Mutating a nanobody against a DUF1844 domain-containing protein

A phenylalanine on one of the target's helices marked this binding site, with the nanobody's CDR1 and CDR3 loops gathered around its ring. The target was a DUF1844 domain-containing protein from a Candidatus Bathyarchaeota archaeon, and the sequence may represent just one domain. All structures and binding effects here were computed rather than measured, and the predictions could be mistaken.

Target: MSDEFQQIDLLDLEIEEIFRFFIGLTSNKALQYLGISLKEGETVEKDLVRSRLAIDITDYLVKKMDPYLEDEEETHLKQMVSNLQFTYFRESN

Starting nanobody: QVQLQESGGGLVQPGGSLRLSCAASGTLFELFIMGWYRQAPGKERELVASIDNNGNTLYAESVEGRFTISRDNVKNTLYLQMNSLKPEDTAMYYCRDYTTRSWGQGTQVTVSS

Predicted starting complex, target first:
Amino acid sequence: MSDEFQQIDLLDLEIEEIFRFFIGLTSNKALQYLGISLKEGETVEKDLVRSRLAIDITDYLVKKMDPYLEDEEETHLKQMVSNLQFTYFRESN
Amino acid sequence: QVQLQESGGGLVQPGGSLRLSCAASGTLFELFIMGWYRQAPGKERELVASIDNNGNTLYAESVEGRFTISRDNVKNTLYLQMNSLKPEDTAMYYCRDYTTRSWGQGTQVTVSS
């Protein structure tokens, strides 16, 4: 991962927008910890302990955010969590 | 605030192809869930395709197999490749960022002989 942390004016956002960013961040980190690069050509090292943590927190946030999600958003996030969990089981066996 | 700017629309004959682009300003594009919507005159805006931050995609049944959504997280750009275009695909096409709840201004696609 070569991304730099960019200053985000998070206090100008409503809390549900902040959690949308968190879901994006934790789900991308979950993929990286599963050894899947989000950048072409980059190799990332698996860390199944941190992957599990990132997946569990992502799942929790998605469930709590459910009343605030648009329909397409909800469909995407539920599928994404399911895919992360499936990938985790494959990589841990 | 994220700004979205669509491009690539135009006039095309039935069976033709177009590629739409949506340039996103700002940072953290790689965290966004993005989509394409369209609106024909007198109709409500409808989902065409969407892609999440992990790369998973969804398509409306009417475009599945003909349209392909993709993203480039280096260029902060969302794409819609539209093949086998039909007159019923004629609409204003809008870029949507679900994460910041932002809309673009739209690009017109017209399919007619």

Residues are numbered sequentially along each chain, not by an antibody scheme. The phenylalanine, the target's Phe21, shared its helix with Arg20, Gly24, Leu25, Ser27 and Asn28. A second helical stretch presented Glu72, Glu73, His76 and Met80, just after Glu70 in a loop. Each design added one mutation to the best nanobody so far, called the reference, and was compared with it.

Design 1. Changing phenylalanine 32 to isoleucine in CDR1 was predicted to strengthen binding. Both side chains packed against the target's Phe21, but with isoleucine in place the binder's Leu31 reached that ring too. The smaller, branched residue may have let the loop settle more closely around it. This design became the reference.

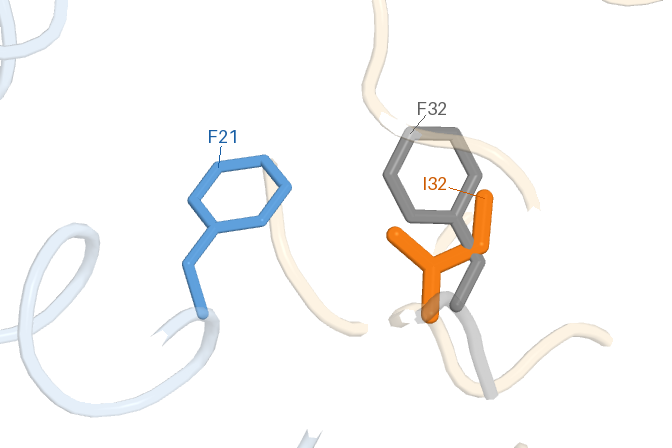
Phenylalanine 32 to isoleucine beside the target's Phe21, with the old side chain in gray, the new one in orange and target residues in blue. These views use one predicted model apiece and draw its polar contacts as dashes; the text counts only contacts that most of the models share.

Design 2. Serine 50 to glutamine, in CDR2, was predicted to weaken binding sharply. The serine had rested against the target's His76 and hydrogen-bonded to it, whereas the mutant could not be placed on the target with confidence. Glutamine also forms hydrogen bonds, but its polar group probably reached too far for this spot.

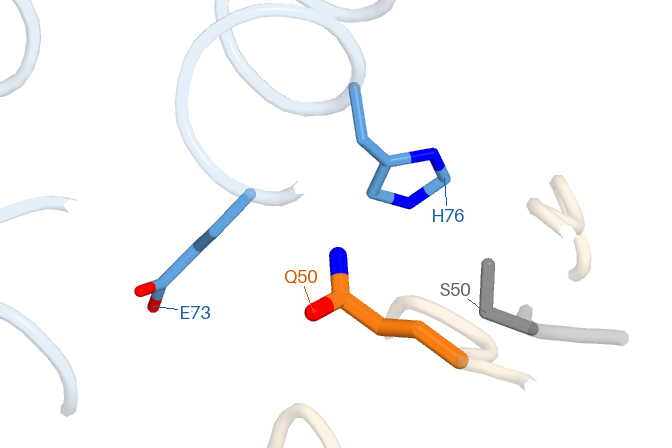
Serine 50 to glutamine, with the target's Glu73 and His76.

Design 3. Mutating leucine 28 to alanine in CDR1 brought a large predicted loss of binding. The leucine had lain against the target's Ile8 and Phe21, while alanine kept no consistent contact. A methyl group was apparently too short to reach this hydrophobic patch.

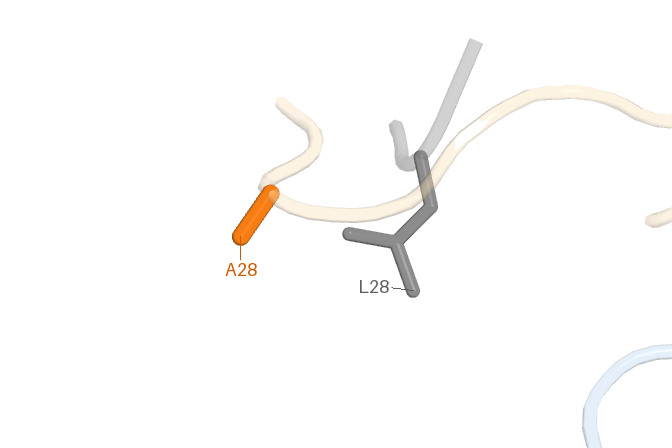
Leucine 28 to alanine, with the earlier binder superimposed on the new pose.

Design 4. Threonine 100 to proline, in CDR3, left predicted binding essentially unchanged. Proline gave up threonine's packing on the target's Phe21 and only grazed Glu17. Meanwhile the binder's Ile33 gained contact with the target's Glu73, and its Arg101 formed a salt bridge with Glu70, which may have offset the loss. The reference kept threonine.

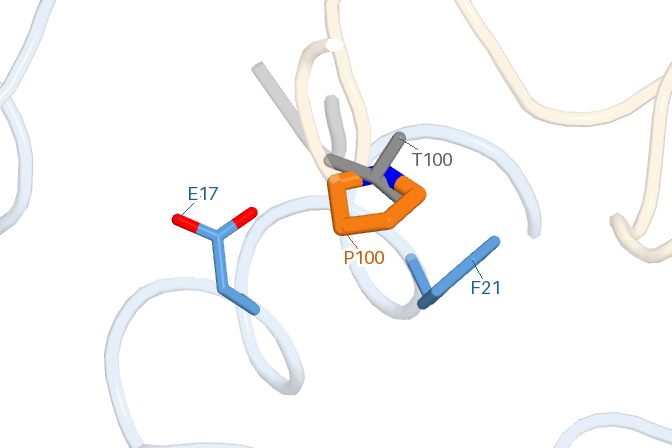
Threonine 100 to proline, with the target's Glu17 and Phe21.

Design 5. With tyrosine 98 changed to proline in CDR3, binding was predicted to weaken greatly. The tyrosine had packed along the target's Glu72 and Glu73, and no reliable pose emerged without it. Proline both removed the broad ring and constrained the backbone, so either effect could have contributed.

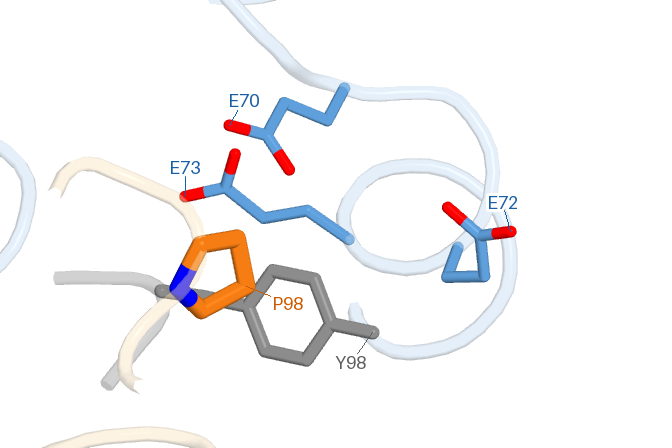
Tyrosine 98 to proline, overlaid on the reference pose with the target's Glu70, Glu72 and Glu73.

Design 6. Asparagine 54 to aspartate, in CDR2, was predicted to weaken binding. Aspartate still packed on the target's Leu31 and Met80 but lacked asparagine's hydrogen bond to Asn28. The two residues are nearly the same shape, so a likely cost was holding a negative charge against hydrophobic side chains, where water could not stabilize it as well.

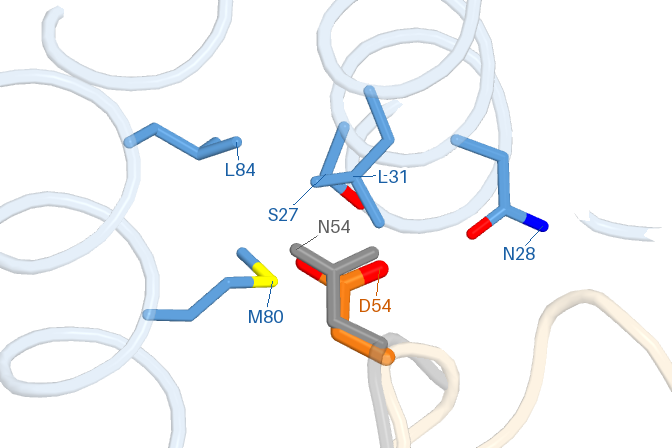
Asparagine 54 to aspartate, with the target's Ser27, Asn28, Leu31, Met80 and Leu84.

Design 7. Asparagine 54 to threonine was predicted to strengthen binding. Like aspartate, threonine lost the hydrogen bond to the target's Asn28 and kept the packing on Leu31 and Met80, so that bond was dispensable. A neutral side chain bearing a methyl group plausibly suited these oily neighbors better. This design, carrying Ile32 and Thr54, became the reference.

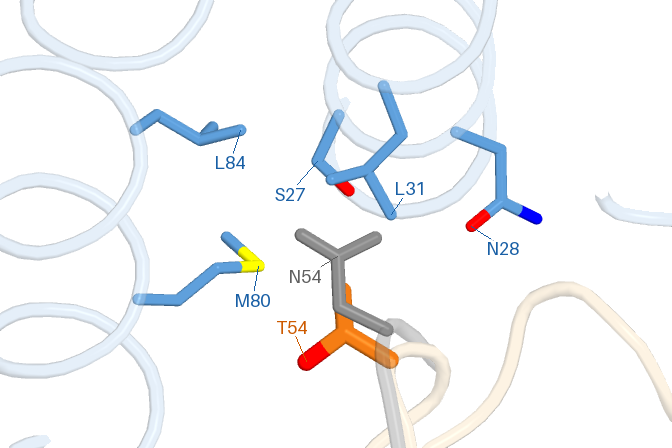
Asparagine 54 to threonine, with the target's Ser27, Asn28, Leu31, Met80 and Leu84.

Design 8. Replacing tyrosine 98 with glycine was predicted to weaken binding severely. In the current reference the ring lay against the target's Glu70 as well as Glu72 and Glu73, and the mutant had no dependable pose. Since flexible glycine fared as poorly as rigid proline, the missing side chain was the simplest shared explanation.

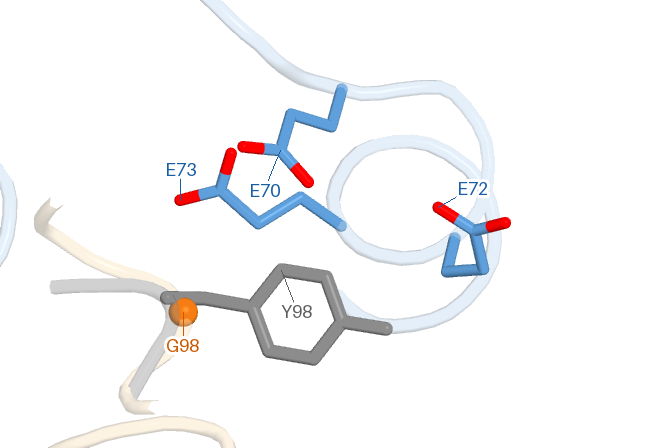
Tyrosine 98 to glycine, overlaid on the reference pose with the target's Glu70, Glu72 and Glu73.

Design 9. Serine 50 to alanine caused a steep drop in predicted binding. The mutation removed only the hydroxyl that had hydrogen-bonded to the target's His76, yet the placement of the whole nanobody became uncertain. Together with the glutamine result, this suggested a need for a polar group on a short side chain.

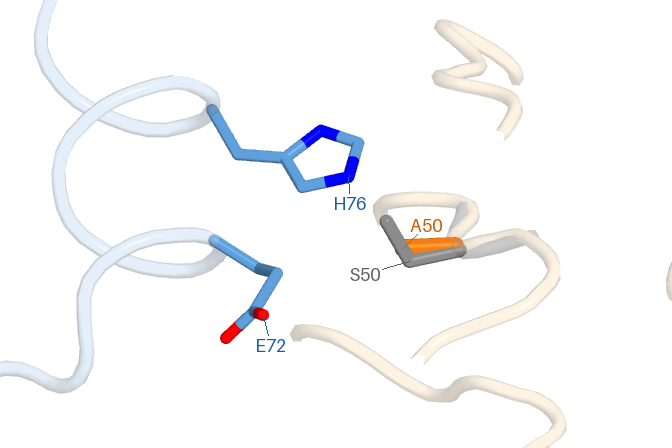
Serine 50 to alanine, overlaid on the reference pose with the target's Glu72 and His76.

Design 10. Tyrosine 98 to asparagine was predicted to weaken binding, though less than proline or glycine had. Asparagine only brushed the target's Arg20, Glu72 and Glu73, in place of the ring's packing across the glutamates. Glutamate has nonpolar carbons below its charged tip, and a flat ring probably covered them better than a small amide could.

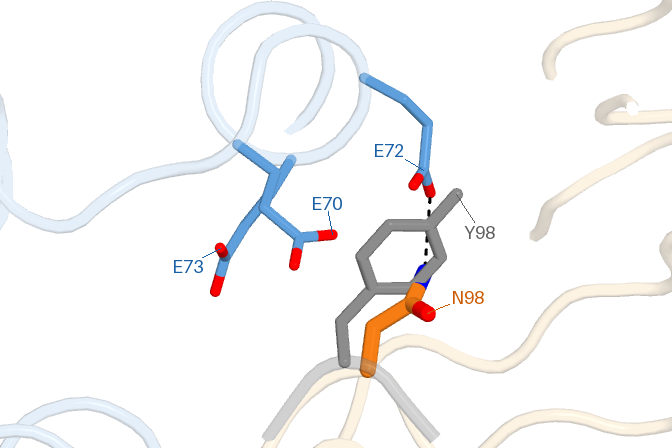
Tyrosine 98 to asparagine, with the target's Glu70, Glu72 and Glu73.

Design 11. Changing threonine 57 to serine in CDR2 made no appreciable difference to predicted binding. Each residue made only glancing contact with the target's His76, so the lost methyl group seemed to have done little at the interface. The mutation was not kept.

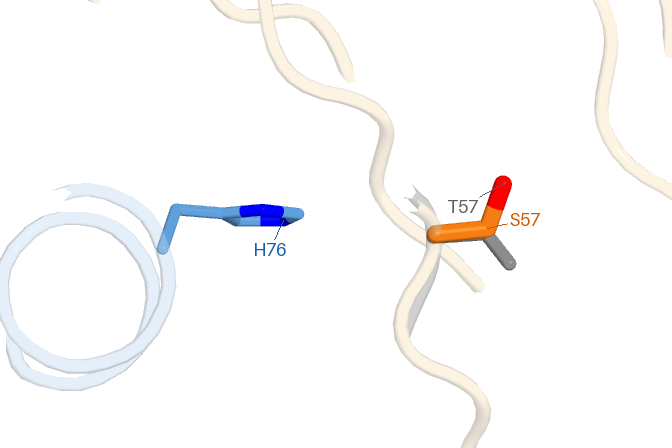
Threonine 57 to serine, with the target's His76.

Design 12. Threonine 100 to aspartate was predicted to weaken binding drastically. Packing on the target's Phe21 vanished, aspartate found no lasting partner, and the nanobody shifted. The binder's Glu30 lost its backbone hydrogen bond to the target's Asn28, while Tyr98 and Thr99 came away from the target's Glu70 and Arg20, respectively. Proline had been tolerated without the Phe21 contact, so the likelier problem was a negative charge near that ring and Glu17.

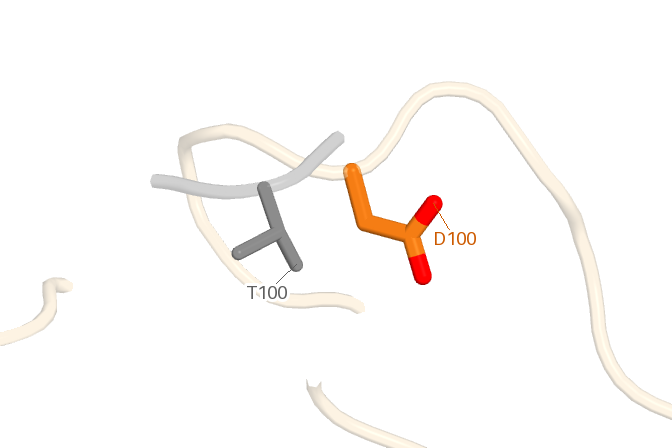
Threonine 100 to aspartate, with the earlier binder superimposed on the new pose.

Design 13. When the binder's leucine 31 was changed to methionine in CDR1, predicted binding weakened. Methionine still lay on the target's Gly24 and Leu25 but no longer on Phe21. The binder's Arg101 also moved away from the like-charged Arg20 of the target, without rescuing the design. Leucine's branched shape appeared to fit this surface better than an unbranched chain.

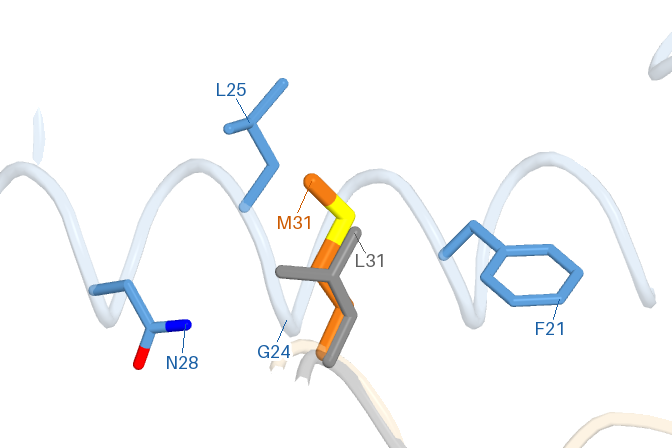
The binder's leucine 31 to methionine, with the target's Phe21, Gly24, Leu25 and Asn28.

Design 14. Isoleucine 33 to tyrosine, in CDR1, was predicted to weaken binding. Tyrosine kept the packing on the target's Glu73 and Leu77 and hydrogen-bonded to Glu73, but lost His76. CDR2 gained contacts with the target's Gly24, His76 and Met80. However, the binder's framework Tyr37 lost its hydrogen bond to Glu72, and its Tyr98 left Glu70 and Glu72. The bulkier ring seemed to trade existing contacts for less useful ones.

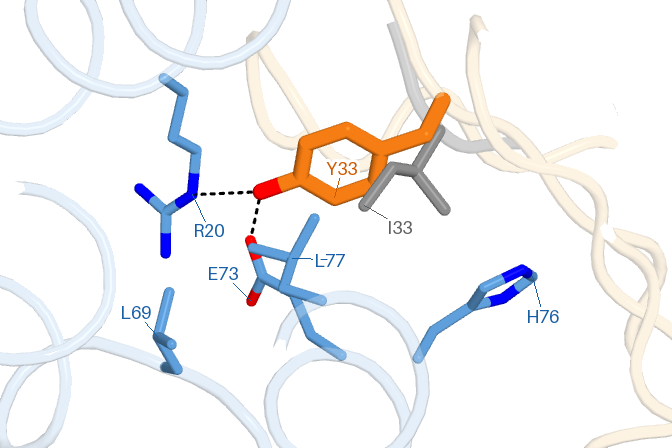
Isoleucine 33 to tyrosine, with the target's Arg20, Leu69, Glu73, His76 and Leu77.

Design 15. Glycine 26 to asparagine, in CDR1, had a negligible effect on predicted binding. Glycine had skimmed the target's Gln6 and Ile8, and asparagine just reached Ile8 and Phe21. This position at the rim apparently had room for a side chain but gained little from this one, and glycine stayed.

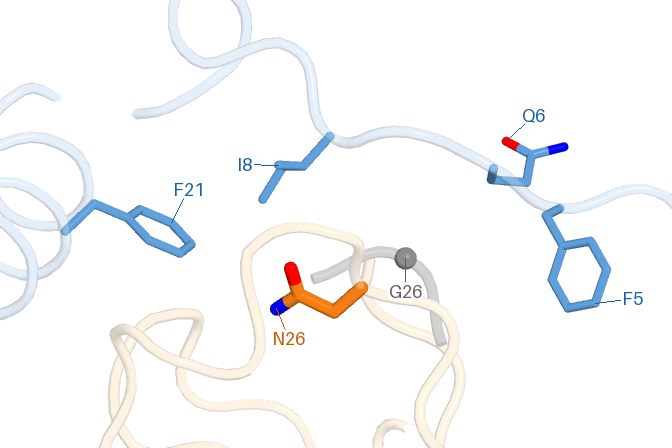
Glycine 26 to asparagine, with the target's Phe5, Gln6, Ile8 and Phe21.

Design 16. Mutating asparagine 53 to serine in CDR2 was predicted to weaken binding considerably. The amide, which can both donate and accept hydrogen bonds, had bonded to the target's Ser27, Asn28 and the backbone of Gly24. Serine made only faint contact with Asn28, probably being too short to span that network. A new backbone hydrogen bond between the binder's Tyr98 and the target's Arg20 did not compensate.

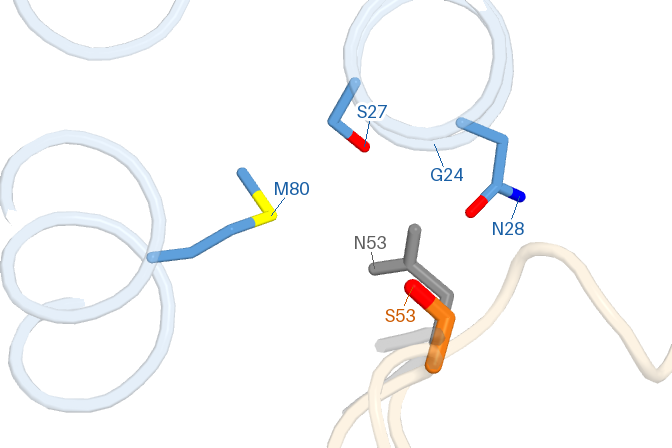
Asparagine 53 to serine, with the target's Gly24, Ser27, Asn28 and Met80.

Design 17. Arginine 101 to leucine, in CDR3, produced a large fall in predicted binding. Leucine made no stable contact and the pose moved, with the binder's Leu28 losing the target's Phe21 and the binder's Leu31 losing both Phe21 and Gly24. Arginine's own contacts did not explain this, since in the reference it merely sat near the like-charged Arg20 of the target. Its charge may have been drawn to nearby glutamates, as its salt bridge to Glu17 in the starting nanobody suggested.

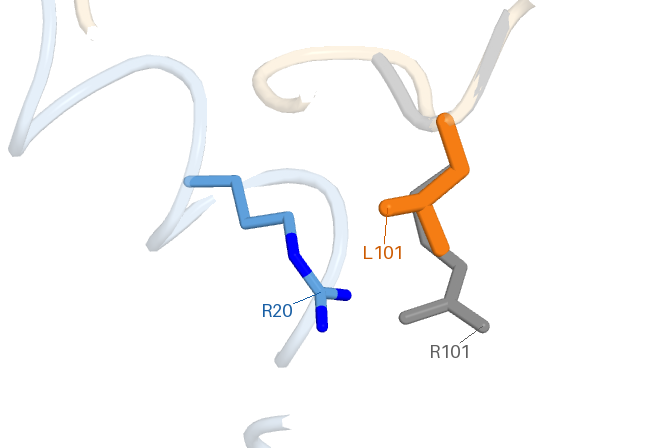
Arginine 101 to leucine, with the target's Arg20 and the earlier binder superimposed on the new pose.

Design 18. With arginine 101 changed to lysine, predicted binding stayed about level. Lysine sat near the target's Arg20 just as arginine had. Set beside the leucine result, this pointed to a preference for a long, positively charged side chain. The reference kept arginine.

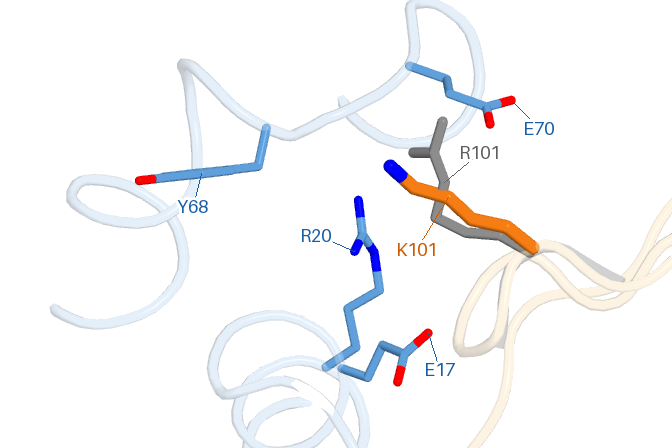
Arginine 101 to lysine, with the target's Glu17, Arg20, Tyr68 and Glu70.

The best nanobody overall was design 7, combining phenylalanine 32 to isoleucine with asparagine 54 to threonine. It was predicted to bind much more strongly than the starting nanobody, with a confidently modelled interface.

Final nanobody: QVQLQESGGGLVQPGGSLRLSCAASGTLFELIIMGWYRQAPGKERELVASIDNTGNTLYAESVEGRFTISRDNVKNTLYLQMNSLKPEDTAMYYCRDYTTRSWGQGTQVTVSS

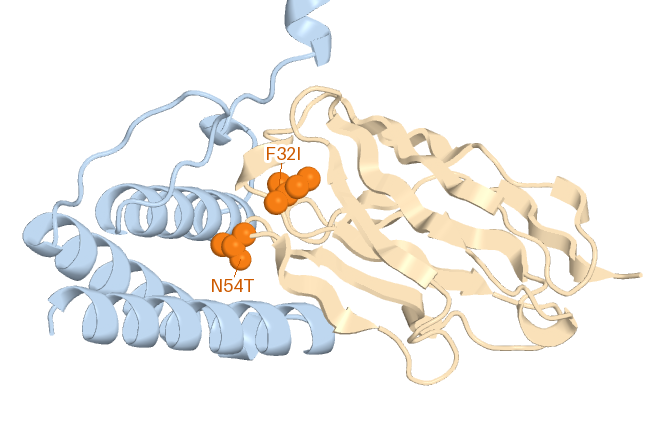
The final complex, with the target in pale blue, the nanobody in pale orange and the side chains of its Ile32 and Thr54 as orange spheres.

For this target, the predictions favored branched hydrophobic side chains around Phe21, supplied by the binder's Leu28, Leu31 and Ile32. They also favored a compact Ile33 against the target's His76 and Leu77, and a neutral Thr54 against its Leu31 and Met80. The polar anchors appeared to need the right length and chemistry: the binder's Ser50 hydroxyl for the target's His76, and its Asn53 amide for Gly24, Ser27 and Asn28. In CDR3, the preference was for the broad ring of Tyr98 across the target's glutamates and for arginine or lysine at position 101.

Binder positions 26 and 57 tolerated the mutations tried, as did position 100 with proline. The predictions argued against negative charge at binder positions 54 and 100, extra bulk at 33 and 50, methionine at 31, shorter side chains at 28, 50, 53 and 98, and loss of the positive charge at 101.